# Minibinder variants against a bacterial NAD(P)H-dependent oxidoreductase

Target, a bacterial NAD(P)H-dependent oxidoreductase: MARKQPLIVGIGGTLAQNSSTARLLKHALDKCEEAGAQTRLFTANALELPFYAPGRELASSAASTLVAAMREADAIILSSPGYHGSISGLIKNALDYTEEMAEDSRPYFDGLPVGLIAAGSGWQGANTTVAALRSIVHALRGWPTPLAIALNSRQPLFDAEGQLVATQVDEQIRAMAGQITHFLERARPPVAA

Starting minibinder, 63 residues: HYSREELSDMLFVLGQQLNNLIFELNEAKDEGGEEAEKEIAELKKAIEVVYAQMDEVMDMLNQ

Here is the predicted structure of the unmutated complex.
């Protein structure tokens, strides 16, 4: 009997191609792939979406692609910089598109494990951003993994060659990815004979 | 036993507690010194307890 390969959808970063939050999100998805998951990454131009407005047709292929991926996802990983006491407007707008799923058999992120990566200025900024992500995920009926990754943007994460030098962050990413894949293995019923 | 909504709320509360402990841990690591090392050890133990509690709640949500 074969199990369906789980799909893990990453949503995060900034409009910059190589933001730290996008790079760490990609790193987390790579660890999920090593564990046998299929992944999709939404960052930068993939998140350049119209402001969400309920009751309107999805105006762009980017918006319809994002909504389709969130519908198909078995798990989510979110990654956001901290802006002004919360997540970025870019990431919040992307998450507002979950309202298209309000009447689905699985609304929003109901029952999904959700990994969290947050960056902020100093530990207070990072902590506040993690707290904002947890609150949003709870409202979307998702289940945040025990480990959330708080990044102090005042401390170096990558060297000049782009290598991750914060070994504790790498260990945390691997642990969080493992929490997601472990949850998915236990949640999926065996395929009937 | 607990409803799915009760388990979700428990997970949220535990997550807030964990977030505060990790903040304190990171602050203590930045301070350094002998008293900070004692605090770090105590915070790591408290964090492990909360992790185990969250894992248990997640397991119940999976059932």
């Amino acid at each position: 009997m074969a199990r369906k390969q789980p799909l893990i959808v990453g949503i995060g970063g900034t409009l910059a191609q190589n933001s730290s939050t996008a790079r760490l999100l990609k790193h987390a998805l790579d660890k999920c792939e090593e564990a046998g998951a299929q992944t999709r990454l939404f960052t930068a131009n993939a998140l350049e979406l119209p402001f969400y407005a309920p009751g309107r047709e999805l105006a762009s292929s980017a918006a319809s692609t994002l909504v389709a991926a969130m519908r198909e996802a078995d798990a989510i990983i979110l990654s956001s910089p901290g802006y002004h006491g919360s997540i970025s407007g870019l990431i919040k707008n992307a998450l507002d598109y979950t309202e298209e799923m309000a009447e689905d058999s699985r609304p929003y992120f109901d029952g999904l494990p959700v990994g969290l990566i947050a960056a902020g200025s100093g530990w207070q900024g990072a902590n506040t951003t993690v707290a904002a992500l947890r609150s949003i995920v709870h409202a979307l009926r998702g289940w945040p993994t025990p480990l959330a990754i708080a990044l102090n943007s005042r401390q170096p994460l990558f060297d000049a060659e782009g290598q991750l030098v914060a070994t504790q962050v790498d260990e945390q990413i691997r642990a969080m990815a493992g929490q997601i894949t472990h949850f998915l293995e236990r949640a999926r019923p065996p395929v009937a004979a | 036993h607990y409803s799915r909504e009760e388990l979700s709320d428990m997970l949220f509360v535990l997550g807030q507690q964990l977030n505060n402990l990790i903040f304190e841990l990171n602050e203590a690591k930045d301070e350094g010194g002998e008293e900070a090392e004692k605090e770090i050890a105590e915070l790591k133990k408290a964090i492990e307890v909360v992790y185990a509690q969250m894992d248990e709640v997640m397991d119940m949500l999976n059932q």

The binder met the site with two helices. Helix 1 lay along a helical stretch of the target from W123 to H138, which includes the positively charged R134. Helix 2 faced the target's largely nonpolar loop from W143 to L147, along with F183 and R186 on a nearby target helix.

No experiments were involved: all structures were modelled, and the effect of each mutation was computed. Each variant was compared with the parent sequence, meaning the best design up to that point.

## 1. D55E

Binder D55, on helix 2, only grazed target P146. Lengthening it to glutamate gave a variant that ranked higher and became the parent sequence. E55 lightly touched target Q179 as well as P146. The extra reach may have helped, although such faint contacts explain little.

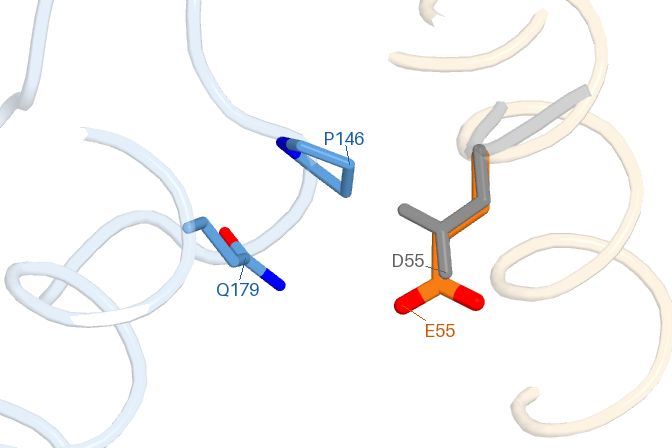
D55E with target P146 and Q179, showing the old side chain in gray, the new one in orange and target residues in blue. Throughout, dashed lines are the polar contacts of just the one model drawn; the text follows the consensus of the predictions, so the two can differ.

## 2. R4E

This mutation reversed the charge of binder R4, which formed a salt bridge with target D110 and rested against target W143. It was predicted to be damaging, and R4 stayed. E4 lost the salt bridge and hardly reached W143. A shorter, negative side chain probably covers less of the ring and is repelled by D110.

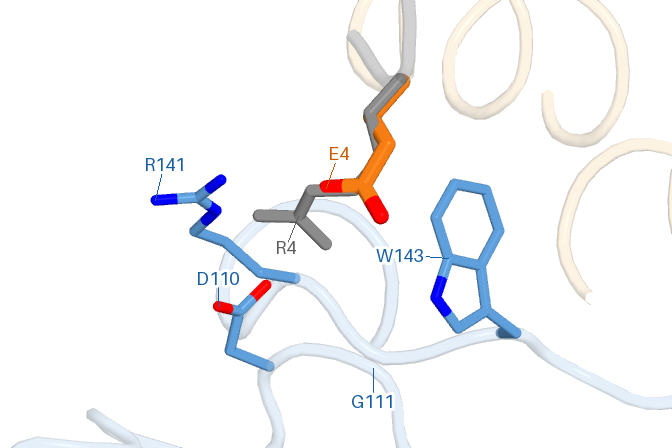
R4E with target D110, G111, R141 and W143.

## 3. M58F

On binder helix 2, M58 lay against target W143 and F183. With phenylalanine in its place, the design was predicted to bind far better, and the mutation was carried forward. F58 kept both partners and added target P113, P144, T145 and P146, while binder L11 and E55 settled against the same loop. The broad, rigid ring probably filled this proline-rich, aromatic hollow more completely than flexible methionine.

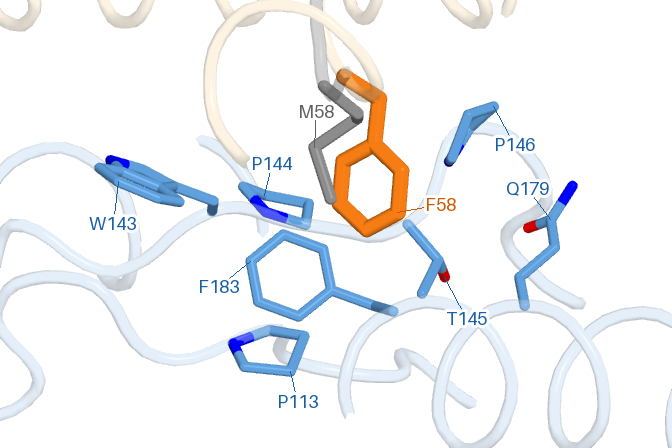
M58F with target P113, W143, P144, T145, P146, Q179 and F183.

## 4. F12Y, N19D and N62A

Three binder residues changed together. F12 had contacted target R134, S135 and H138. N19 had hydrogen-bonded to target N127 and touched V130, and N62 had lain against target F183 and R186, with a hydrogen bond to the F183 backbone.

The combination ranked higher, and all three mutations entered the parent sequence. Y12 kept the same neighbours, D19 traded N127 for a salt bridge with target R134, and A62 retained only a nonpolar contact with F183. The new charge pair is a plausible source of the gain, but N19D was never tried alone.

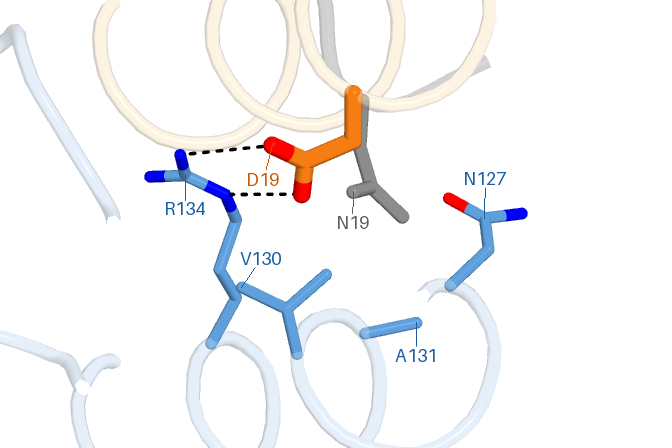
N19D with target N127, V130, A131 and R134.

## 5. E55M

Binder E55, by now resting on target P146, was replaced with uncharged methionine. The mutation was predicted to be tolerated but brought no gain, so E55 remained. M55 also lay on P146, while the salt bridge from binder D59 to target R186 disappeared. Since glutamate had outranked aspartate and methionine matched glutamate, length may matter more than charge here.

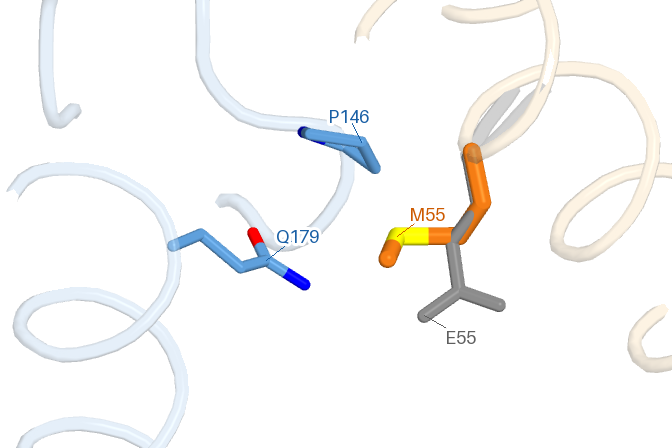
E55M with target P146 and Q179.

## 6. S8L, G15W and Y51M

In the parent sequence, binder S8 brushed target H138 and W143, and the backbone of binder G15 hydrogen-bonded to target R134. Binder Y51 covered target P146 and L147 and hydrogen-bonded to Q179.

The triple variant ranked far lower and was dropped. L8 pressed against H138 and W143, W15 met target R134 and P144, and M51 kept the loop contacts without the Q179 bond. The backbone bond at position 15 was gone, binder D9 lost its bond to H138, and binder L11 came away from W143 and P144. Tryptophan in place of glycine may have wedged helix 1 off the target, though the blame cannot be assigned to one mutation.

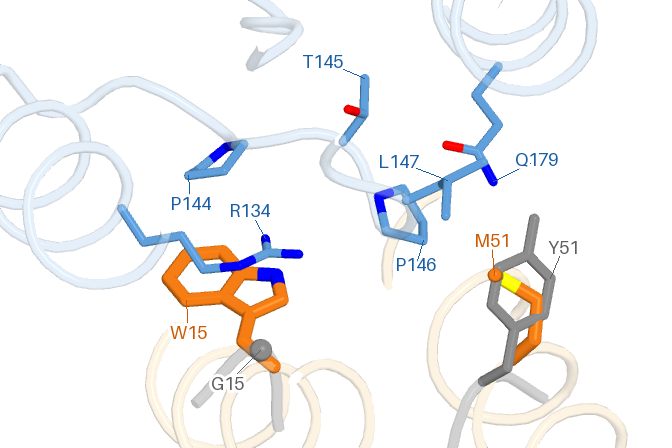
Y51M and G15W with target R134, P144, T145, P146, L147 and Q179.

## 7. L61F

Near the end of binder helix 2, L61 leaned on target W143. The phenylalanine variant was predicted to bind worse, so leucine was kept. F61 reached target F183 as well as W143, while binder D59 lost its packing against target R186. The contacts do not clearly explain the decline, though another ring beside binder F58 may have crowded the site.

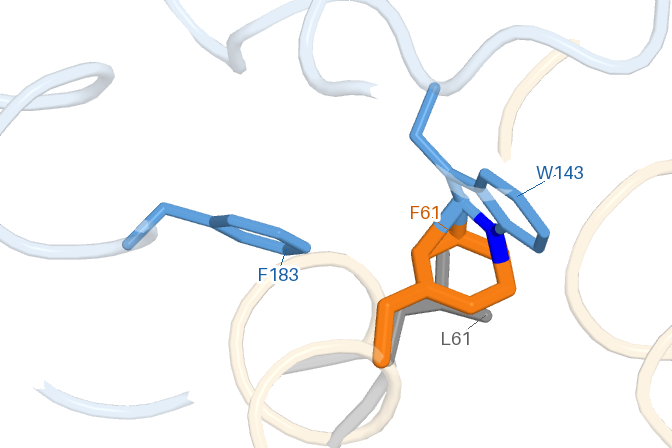
L61F with target W143 and F183.

## 8. L11I

Binder L11 sat against target W143 and P144. Its isomer isoleucine ranked about the same and was not adopted. I11 held on to P144 alone, and binder S8 gained a hydrogen bond to W143, which may have offset the lost packing.

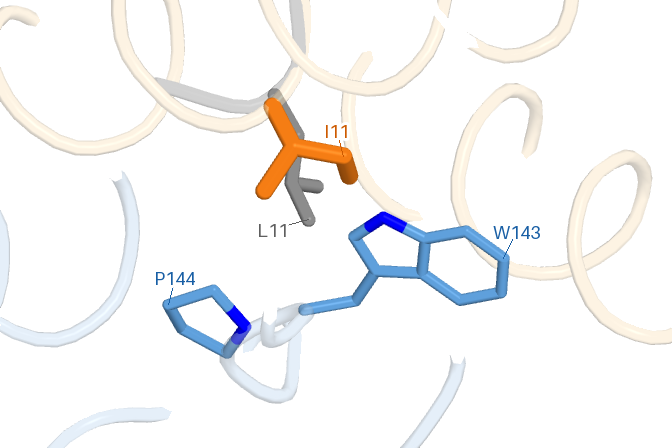
L11I with target W143 and P144.

## 9. Q16E

Binder Q16 made only glancing contact with target R134. Introducing a negative charge left the ranking essentially unchanged, and the parent sequence stood. E16 formed no salt bridge and was apparently too peripheral to benefit from the arginine's charge.

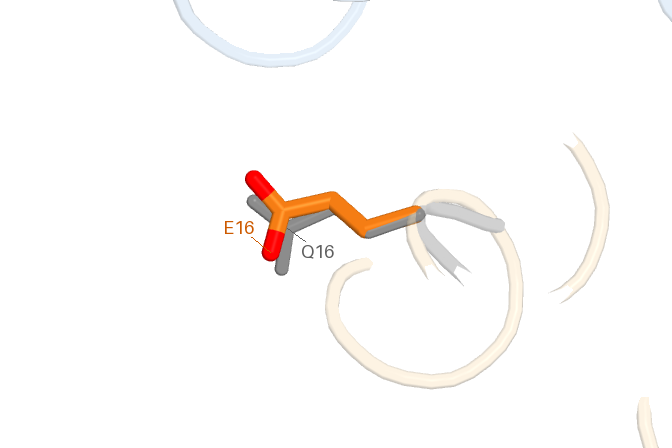
Q16E, with no target residue close enough to be drawn.

## 10. L11M, D59E and L61K

Binder L11 and L61 both touched target W143, with L11 also on P144, while binder D59 formed a salt bridge with target R186. Mutating the three together was predicted to be damaging, and none of the mutations was retained.

M11 contacted only W143, E59 kept the salt bridge and added a hydrogen bond to target H182, and K61 lay along target W143 and F183. Elsewhere, binder F58 lost target P113 and binder G15 lost its bond to target R134, although new contacts formed around W143. A lysine charge on an aromatic surface may have been costly, which would fit a preference for leucine at 61, but the individual effects were not separated.

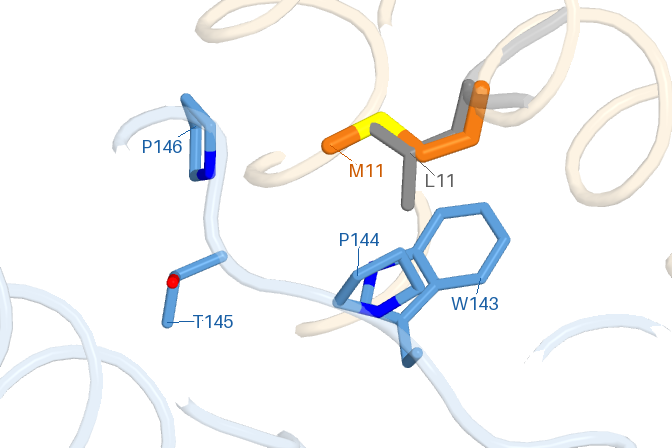
L11M with target W143, P144, T145 and P146.

## 11. Y12F

This mutation returned binder Y12, which lay across target R134, S135 and H138, to the starting phenylalanine. The variant ranked level with the parent sequence, which kept Y12. Both rings had the same partners, so the hydroxyl seemed dispensable. By inference, the gain in variant 4 came from N19D, N62A or both.

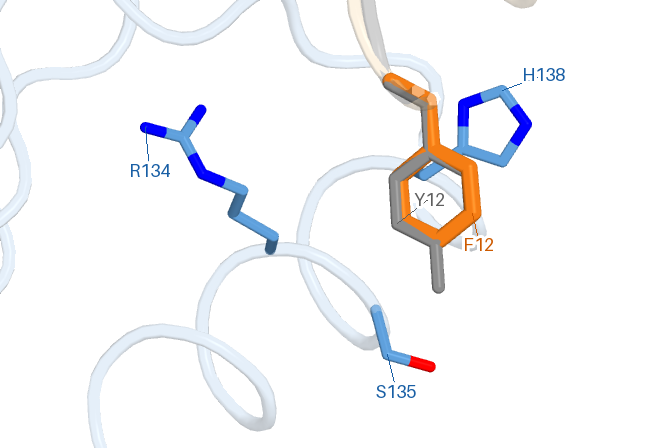
Y12F with target R134, S135 and H138.

## 12. Q16Y

Binder Q16, at the fringe of target R134, was next exchanged for tyrosine. Predicted binding was about the same, and Q16 stayed. The larger ring still only skimmed R134, suggesting, as glutamate had, that this position contributes little.

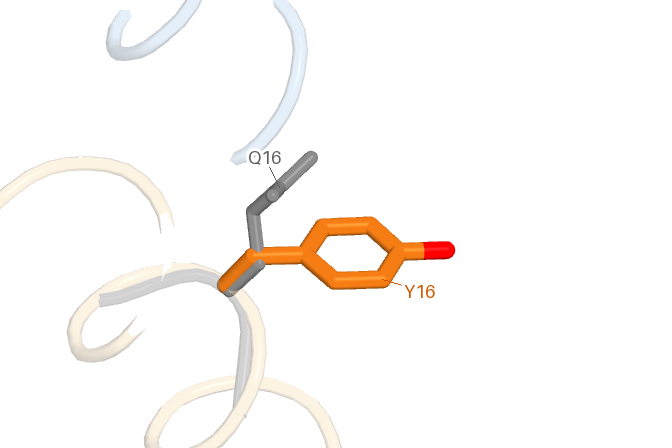
Q16Y, with no target residue near enough to be shown.

## 13. E27M

Binder E27 rested against target W123. Methionine was predicted to be tolerated there, without an advantage, and was not carried forward. M27 touched the same ring, so the aliphatic portion common to both side chains may be enough for this contact.

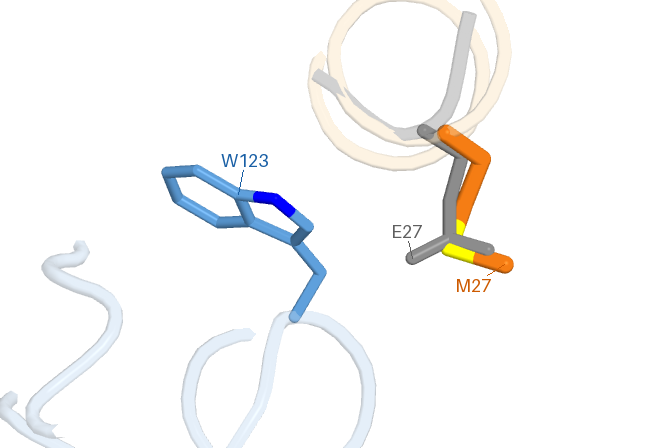
E27M with target W123.

## 14. M54F

Binder M54, a helical turn from F58, contacted target P146. Changing it to phenylalanine made no clear difference to the ranking, and M54 was retained. F54 spread over target P144, T145 and P146, but binder L11, F58 and D59 lost packing against target P144, Q179 and R186, respectively. The ring seems to have gained its contacts at its neighbours' expense.

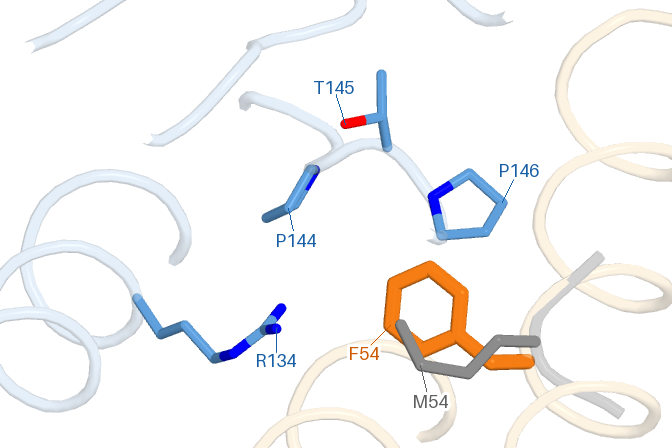
M54F with target R134, P144, T145 and P146.

## 15. K29M

In the parent sequence, binder K29 was only just in touch with target Q168. The methionine variant ranked about equally and was not taken up. M29 had no consistent partner on the target, which suggests that the lysine's contact had been worth little.

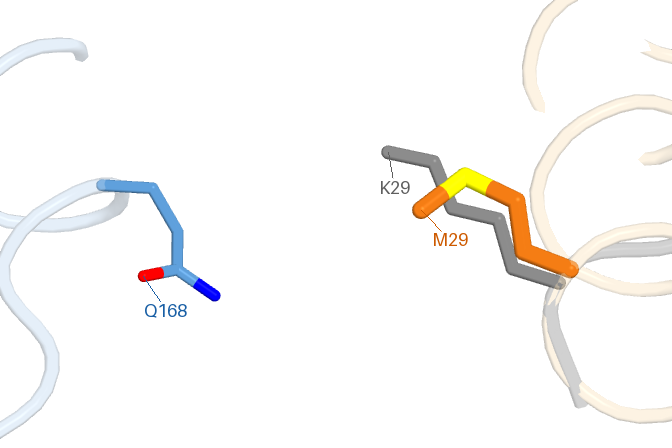
K29M with target Q168.

## The best design

The best design overall was variant 4, which carried F12Y, N19D, D55E, M58F and N62A. It ranked far higher than the start, and its interface was predicted with confidence.

Final sequence: HYSREELSDMLYVLGQQLDNLIFELNEAKDEGGEEAEKEIAELKKAIEVVYAQMEEVFDMLAQ

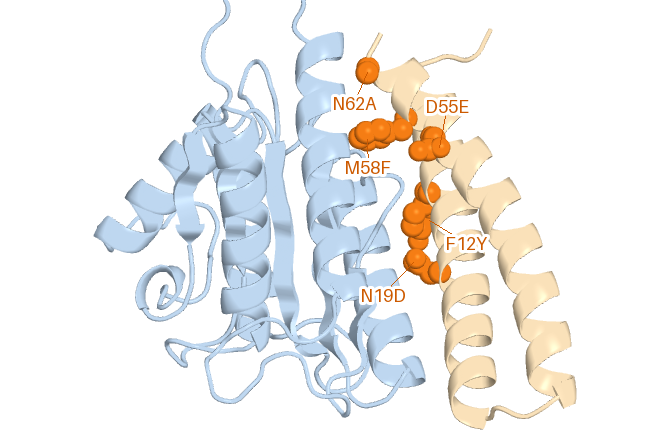
The whole final complex, with the target in pale blue, the binder in pale orange and side chains that differ from the start as orange spheres.

## What this target wants from a binder

The predictions favor, above all, phenylalanine at binder position 58, set among target P113, F183 and the loop from W143 to P146. Around it, they favor leucine at 61, an aliphatic side chain at 11 and a side chain longer than aspartate at 55. On helix 1, they favor arginine at 4, opposite target D110, and accept either phenylalanine or tyrosine at 12. Aspartate at 19, facing target R134, and alanine at 62 are supported only in combination. Binder positions 16, 27, 29 and 54 accepted the substitutions tried without benefit.

The predictions argue against a negative charge at binder position 4 and phenylalanine at 61. Less certainly, because the mutations came in groups, they caution against bulk at 8 and 15, loss of tyrosine at 51 and lysine at 61. Larger side chains appear to be favored only where they fill available space without displacing their neighbours.